Mutating a minibinder against a TetR family regulator

The target was a TetR family transcriptional regulator from Hyphomicrobiales.

Target sequence: MPRLNREESQARTRELLIAAARSEIVKKGFALASVRDIADAAGFSQGAFYSNFPDKEAILLELVRQHQTEERARIETALKSAEGDAASAMAGIEKWSTTVNSDPGFAVLAIELQLQALRSPGFAATYNELNRKHRRALGGFVTALFELFGKTVPGEPAEIAASFIALGRGLALLSADVEPKRSGQIIMTFLKALIASAPPAAGAPSSTPKPASRTKSPGKRA

Starting binder: SEPEAMLRELAAEFMEYMAELDRLRQEAGDEDGSEAFDRMHAVYLRYKARMDAAKTLAEQERLYREFKAEMDRLMEEERERLARQ

The two are predicted to dock like this:
Amino acid sequence: MPRLNREESQARTRELLIAAARSEIVKKGFALASVRDIADAAGFSQGAFYSNFPDKEAILLELVRQHQTEERARIETALKSAEGDAASAMAGIEKWSTTVNSDPGFAVLAIELQLQALRSPGFAATYNELNRKHRRALGGFVTALFELFGKTVPGEPAEIAASFIALGRGLALLSADVEPKRSGQIIMTFLKALIASAPPAAGAPSSTPKPASRTKSPGKRA
Amino acid sequence: SEPEAMLRELAAEFMEYMAELDRLRQEAGDEDGSEAFDRMHAVYLRYKARMDAAKTLAEQERLYREFKAEMDRLMEEERERLARQ
Repeated sequence: MPRLNREESQARTRELLIAAARSEIVKKGFALASVRDIADAAGFSQGAFYSNFPDKEAILLELVRQHQTEERARIETALKSAEGDAASAMAGIEKWSTTVNSDPGFAVLAIELQLQALRSPGFAATYNELNRKHRRALGGFVTALFELFGKTVPGEPAEIAASFIALGRGLALLSADVEPKRSGQIIMTFLKALIASAPPAAGAPSSTPKPASRTKSPGKRA
Repeated sequence: SEPEAMLRELAAEFMEYMAELDRLRQEAGDEDGSEAFDRMHAVYLRYKARMDAAKTLAEQERLYREFKAEMDRLMEEERERLARQ
């Protein structure tokens, strides 16, 4: 292997350690998944583990960061691909929603993350900051989606986003009573109802047509 | 914040100690040395918890200095152990 790939090799080692940590924590719980077990499962030494992460909490926080970044990217793509068409945006969000709780391993991990945050102030501080950034970004997407429907978000957008996150987590906890793959359907039911009942946006386009002054350069119609 | 900056420094310094330990073990051909990693990791976790609980930056700085002193002692003990092999 060429020595020019040292940075690529370390990046691949980090990814393998993250994947092993996820698997071990899902299987055994955070407390019982040892650094030694994680390193062994990834095919690396303890030295290789500590060259990349100071502890299991750091791996878990990186896994959270990666998951949230990917989720935001998928939602953003769904909204941007709609090019201002409300029905297309809803269809894209509905397609995204099929991924909510679809990975049983991550649903378990989300519960472990919350428990660790209750038990470790240092973990909680970083975890909560990641969650605040995520909720704020999702709040922006909520606002954009509601605006496509001519609506005002009925509350603080980040809090509405947090409510849907809480719903998804609650549905994951109820997996014995609610199949995990139905989580997206339930979330979409509540989202559609919330949009339908939301107040009109100030200055929202009327459904009553105005006299045509837009014959050559039509913009979006309301 | 300044308090979270001290925790990041603690983690970064710990990782440098562990990289040095890994290098020393590889040079010595030490196949049994996992206990040294465990001991240093336990020190880090103890000081991380204390630093999390600290109410002032001055206390955090004191804990950081104590952490480095204890890690230096453990590294020296390990260097001596490896030299006897």

Every structure and effect on binding here was computed rather than measured.

The first trial, with the starting binder as the reference, was F14M/M18Q/K48Q. F14 lay against target Y50 and P54, M18 also touched Y50, and K48 formed salt bridges with target D55 and E57. The mutations lowered predicted affinity sharply, leaving no reliable placement for the binder. Losing both nonpolar packing and charge pairing could explain this, though no single mutation could be blamed.

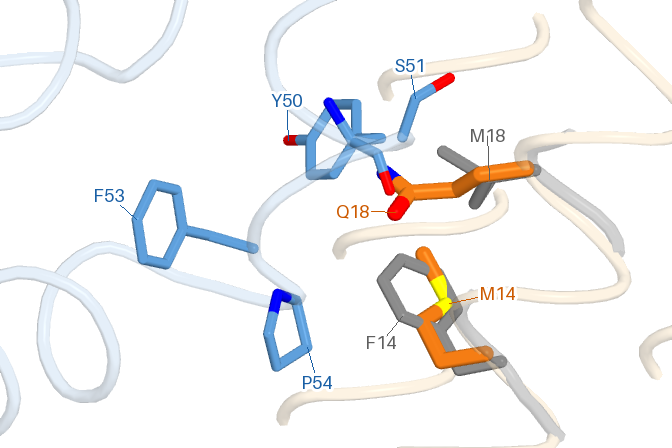
M18Q and F14M, laid onto the earlier pose, by target Y50, S51, F53 and P54, with old side chains gray, new ones orange and target residues blue. Only one of the repeated predictions is pictured each time, with dashes for its possible hydrogen bonds; the text counts only contacts that most of the models share.

Next came S34Y/Y44L, in the binder's second helix. S34 only grazed target R36 and Q46, while Y44 rested on target P54 and D55. The variant's predicted affinity sank below the reference, and its binding geometry was uncertain. Leucine may have covered that target loop less well than tyrosine.

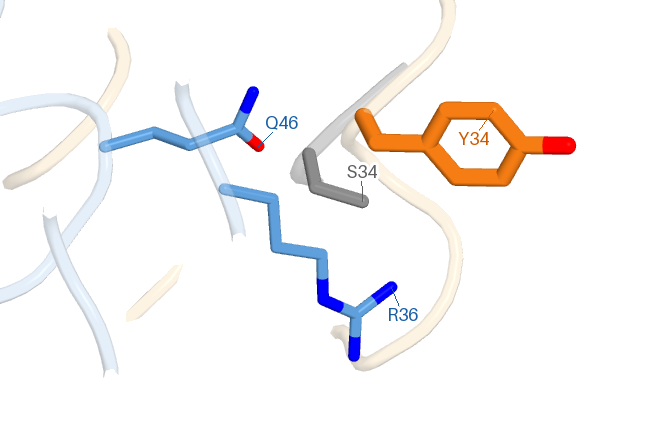
S34Y beside target R36 and Q46.

F14A/M18L/D38N changed the two first-helix residues touching target Y50, along with D38, which paired with target R36 and hydrogen-bonded to Q46. The predicted outcome was a large loss of affinity, with no dependable bound structure. Alanine lacks the ring and asparagine the negative charge, and either loss could have mattered.

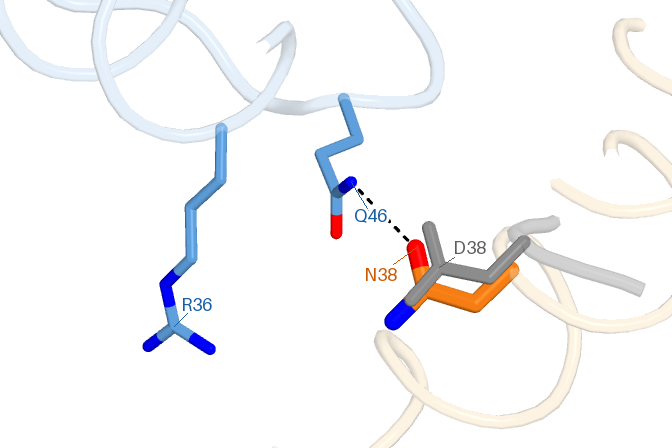
D38N beside target R36 and Q46.

Y44I altered only the tyrosine over target P54 and D55. Modelled affinity went far down, and the binder found no settled position. Together with the earlier leucine variant, this suggested that a smaller aliphatic side chain could not replace the broad aromatic face.

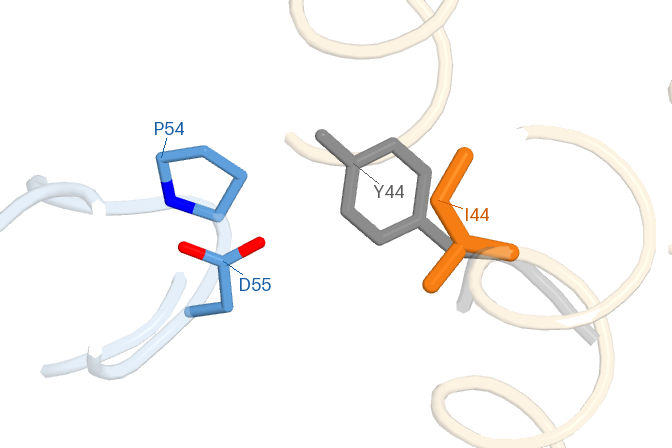
Y44I beside target P54 and D55.

D22R reversed the charge of a first-helix residue touching target G47. The computed call was no real difference. Arginine kept that contact, reached target A48 and hydrogen-bonded to S51, yet these additions earned nothing, so D22 stayed. The site apparently did not depend on a particular charge.

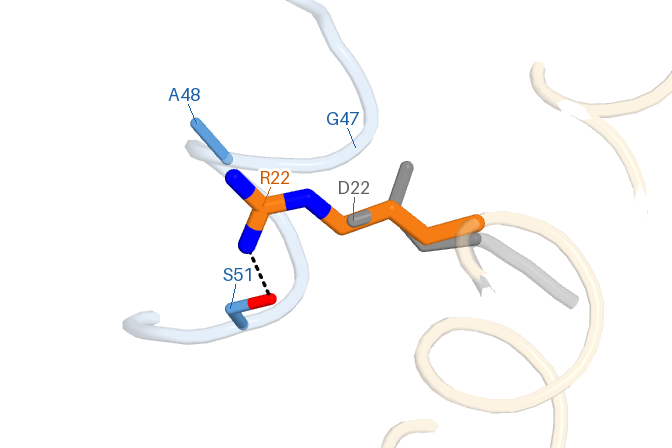
D22R beside target G47, A48 and S51.

F14L replaced just the ring lying against target Y50 and P54. It lowered predicted affinity and left the docking in doubt. Leucine is hydrophobic too, so phenylalanine's size and flat shape probably mattered.

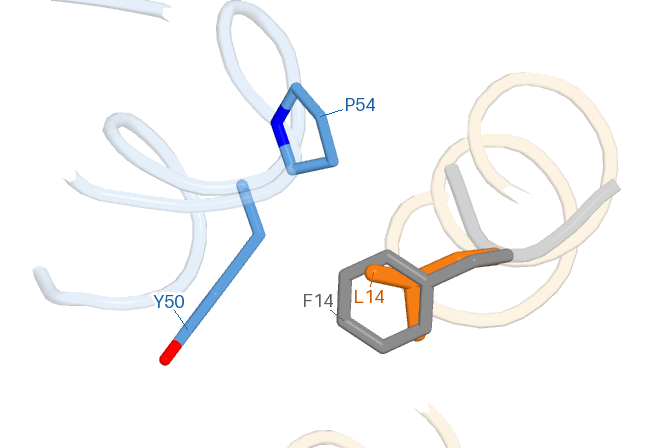
F14L beside target Y50 and P54.

F14W put a larger ring at the same contact. This variant's predicted affinity fell far below the reference, without a trustworthy complex. Aromatic character alone was evidently insufficient, perhaps because the space fitted phenylalanine closely.

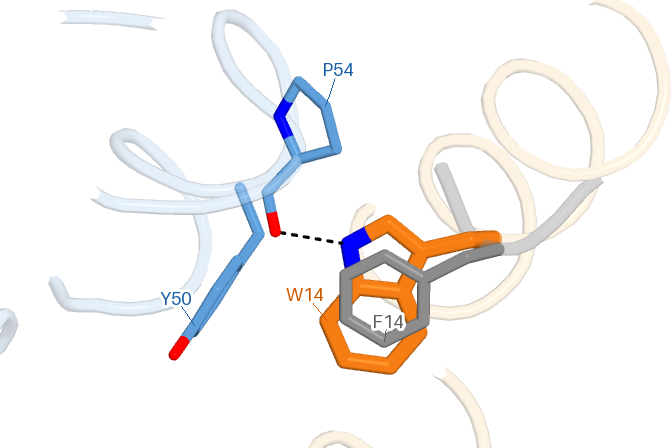
F14W beside target Y50 and P54.

In A11M/S34L/H41Y, the residues replaced were A11, against target P54; S34, at the fringe near target R36 and Q46; and H41, which packed against and hydrogen-bonded to target Y50. The prediction was a heavy loss of affinity, with no clear binding mode. All three side chains grew, making crowding plausible, though its location was unknown.

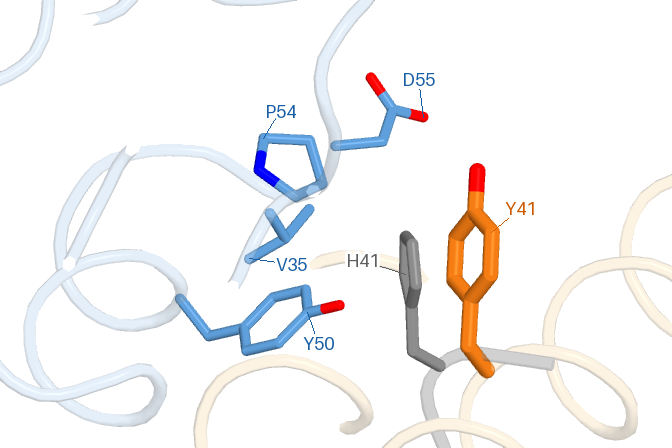
H41Y beside target V35, Y50, P54 and D55.

F14Y/D22S added a hydroxyl to the ring on target Y50 and P54 and shortened the residue on target G47. Computed affinity was well down, and the binder could not be placed with confidence. The hydroxyl may have strained a close fit, consistent with the other position 14 variants, but D22S could have contributed.

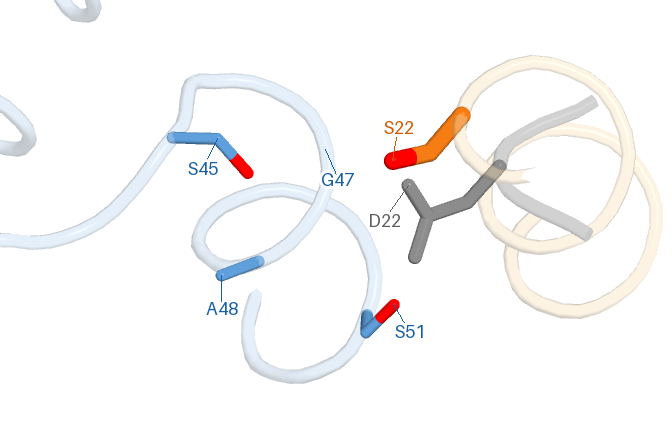
D22S beside target S45, G47, A48 and S51.

M15R/H41E/K48I changed the methionine against target N52, F53 and P54, the histidine bonded to target Y50, and the lysine paired with target D55 and E57. The computed verdict was much worse, again without a credible arrangement. Isoleucine cannot form salt bridges, one possible cause among the three changes.

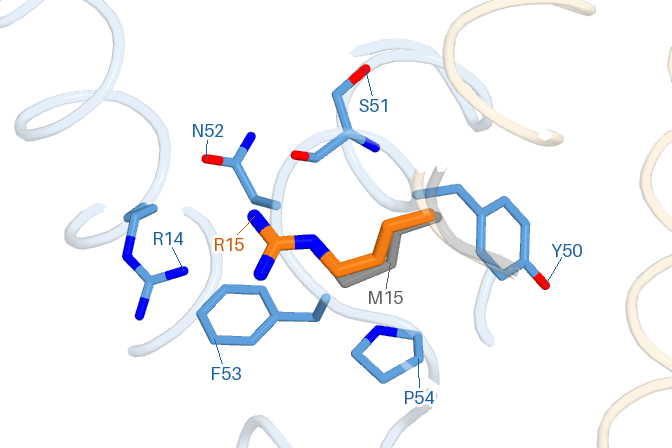
M15R, laid onto the earlier pose, by target R14, Y50, S51, N52, F53 and P54.

D52Y lay farther along the second helix, where aspartate touched target P121 and hydrogen-bonded to the backbone of G122. It raised predicted affinity and became the reference. Tyrosine packed against both residues and bonded to the backbone of P121. Proline and glycine offer no charged partner, so a broad ring probably suited this patch better than a carboxylate.

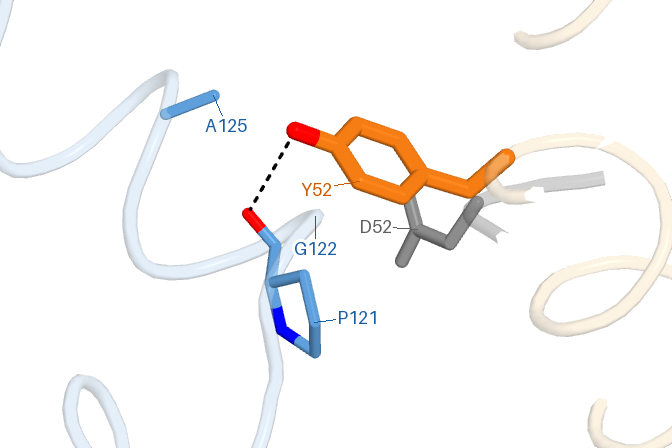
D52Y beside target P121, G122 and A125.

M15Q/S34R/L45Y replaced M15, on target N52 through P54; S34, just brushing target R36 and Q46; and L45, which touched target D55. The variant's predicted affinity dropped below the new reference. Q15 hydrogen-bonded to the backbone of target Y50 and touched P54, but R34 pressed against the like-charged target R36, and Y45 only skimmed target E57, Q116 and S120. Binder H41 gained contact with target D55, while H41, D38 and Y52 each lost a hydrogen bond. Repulsion or the bulkier Y45 may have shifted the interface.

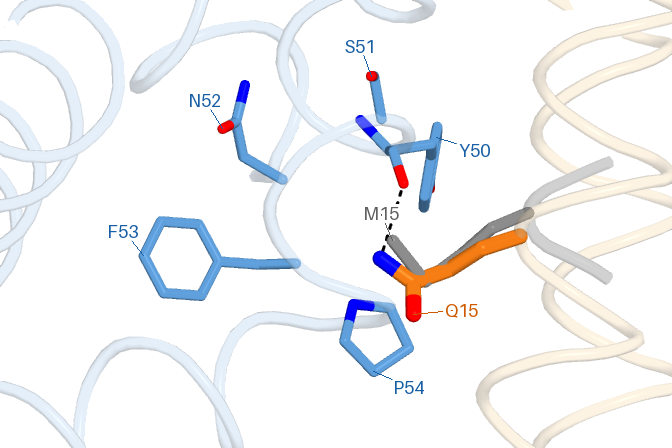
M15Q beside target Y50, S51, N52, F53 and P54.

D30E lengthened a binder loop residue that had no lasting target contact. No appreciable change in affinity was predicted, and D30 was kept. Glutamate carried the same charge and likewise made no consistent contact.

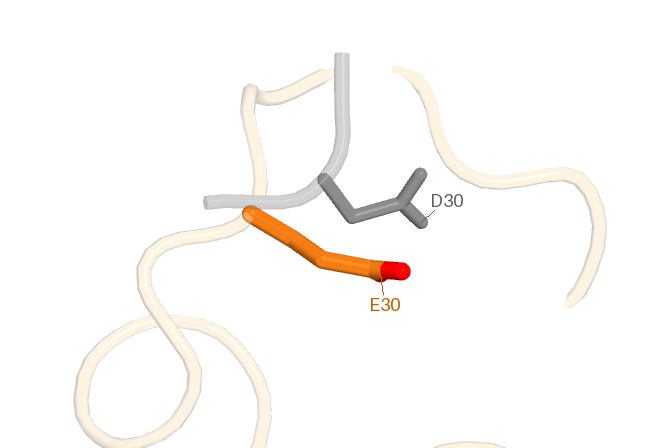
D30E, with no target residue close enough to draw.

M15R/S34D/Y52R altered the residues by target N52 through P54, by R36 and Q46, and on P121 and G122, respectively. Modelled affinity went steeply down, with no convincing bound position. Losing the Y52 ring was a plausible cause. M15R had now appeared in two large losses, though never alone.

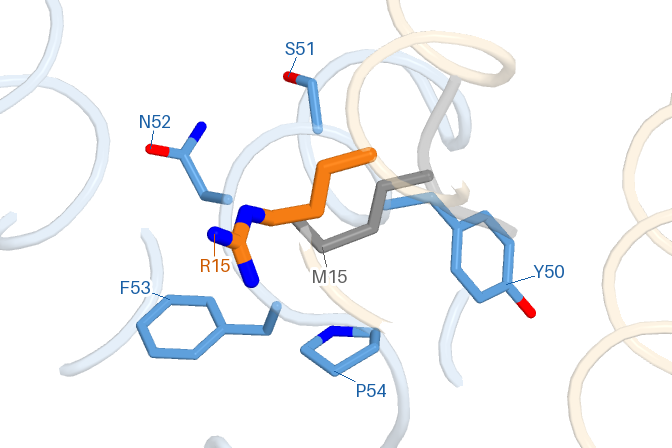
M15R beside target Y50, S51, N52, F53 and P54.

S1D/M15Q/H41E combined a change at the binder's free N-terminus with changes to M15, on target N52 through P54, and H41, bonded to target Y50. The computed call was better, and all three were carried into the reference. D1 made no steady contact. Q15 traded the N52 and F53 contacts for a hydrogen bond to the backbone of target Y50 while still touching P54, and E41 preserved both packing and bonding to Y50. The added bond may have helped, but no mutation was isolated. M15Q and H41E had each appeared in a losing combination, showing how companions can obscure a mutation's effect.

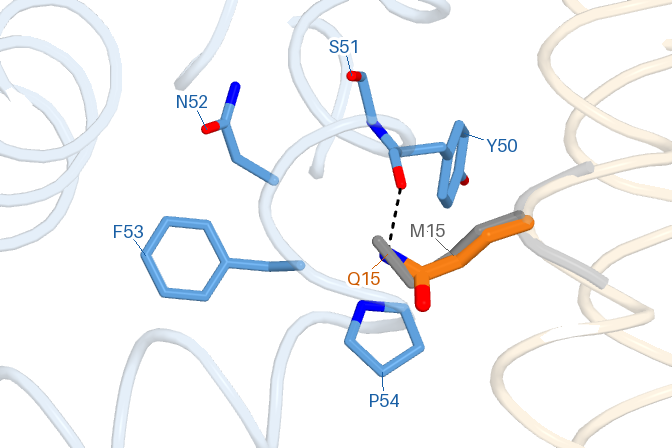
M15Q near target Y50, S51, N52, F53 and P54.

E41P exchanged the glutamate bonded to target Y50 for proline. It left predicted affinity about unchanged, and E41 stayed. Proline still touched Y50 but lacked the hydrogen bond, while binder F37 lost contact with Y50 and binder D32 gained one with target Q46. The bond therefore seemed dispensable, although proline generally strains a helix.

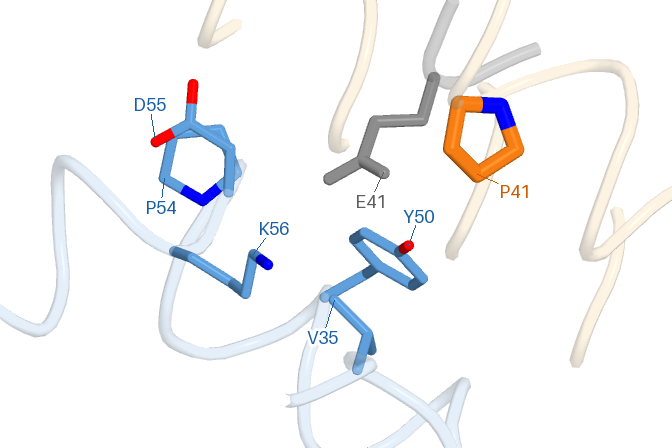
E41P beside target V35, Y50, P54, D55 and K56.

P3F/A49E changed one residue in each of the first two helices, neither in regular contact with the target. The variant's predicted affinity rose above the reference, which it replaced. Neither new side chain made a steady contact, so the contacts did not explain the gain.

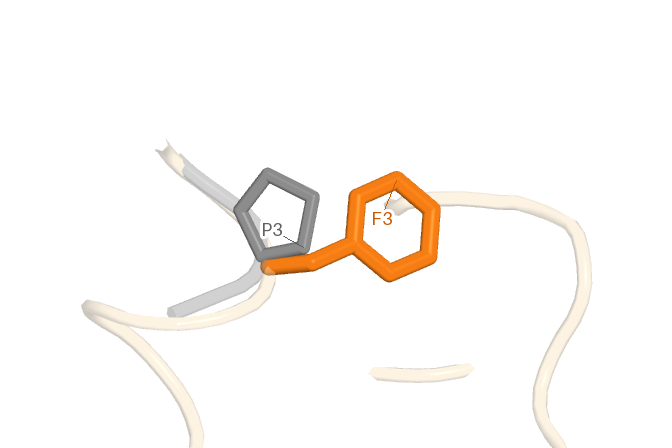
P3F, with no target residue close enough to draw.

F37H/Y52Q replaced two rings: F37, over target Q46, G47 and Y50, and Y52, which now packed against target P121 and G122 without its earlier hydrogen bond. The predicted outcome was a large loss of affinity. H37 kept Q46 and Y50 but lost G47, Q52 retained only G122, and binder D22 also lost target G47. Smaller, more polar side chains probably covered both patches less well, though their shares could not be separated.

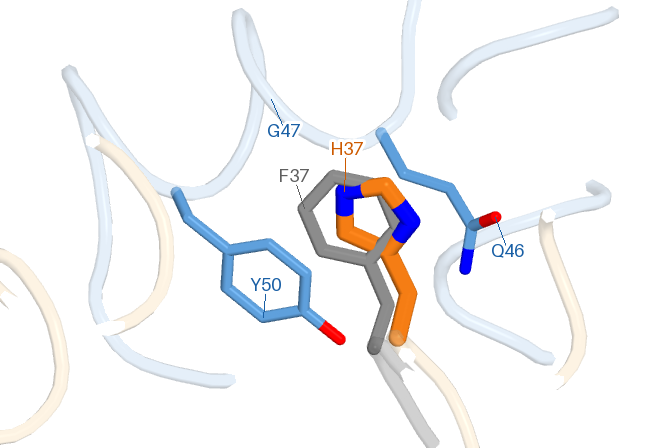
F37H beside target Q46, G47 and Y50.

The best design overall was thus the reference carrying S1D/P3F/M15Q/H41E/A49E/D52Y. It had a confidently modelled interface and was predicted to bind far better than the starting binder.

Final binder: DEFEAMLRELAAEFQEYMAELDRLRQEAGDEDGSEAFDRMEAVYLRYKERMYAAKTLAEQERLYREFKAEMDRLMEEERERLARQ

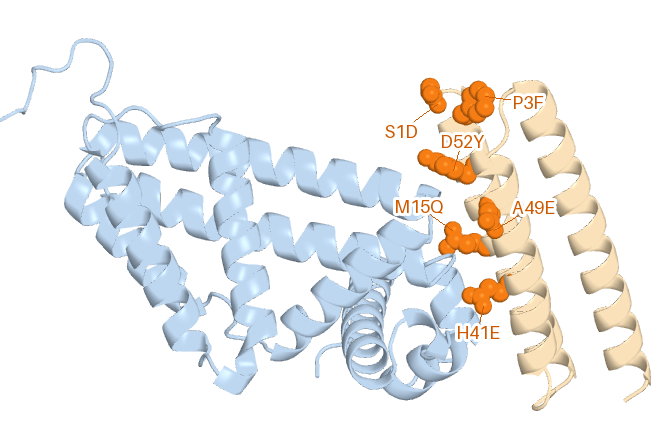
The final complex, with the target pale blue, the binder pale orange and side chains that differ from the start as orange spheres.

For this target, the predictions favor a binder that surrounds target Y50 and P54 with closely fitting side chains. Single mutations argue most directly for keeping F14 and Y44 there and for tyrosine at binder position 52, over target P121 and G122. Small A11, nonpolar M18 and aromatic F37 complete the packing, with L45 against target D55, although these were changed only in combinations. The same caveat applies to the favored polar contacts: acidic D38 facing target R36, basic K48 facing target D55 and E57, and Q15 bonding to the backbone of target Y50.

Binder positions 22 and 41 appear more tolerant, accepting aspartate or arginine at the first and histidine, glutamate or proline at the second. The predictions discourage resizing F14, putting aliphatic residues at 44 and, less certainly, removing the charges at 38 and 48, giving up the rings at 37 and 52, or placing arginine at 15 or at 34, next to the target's own R36.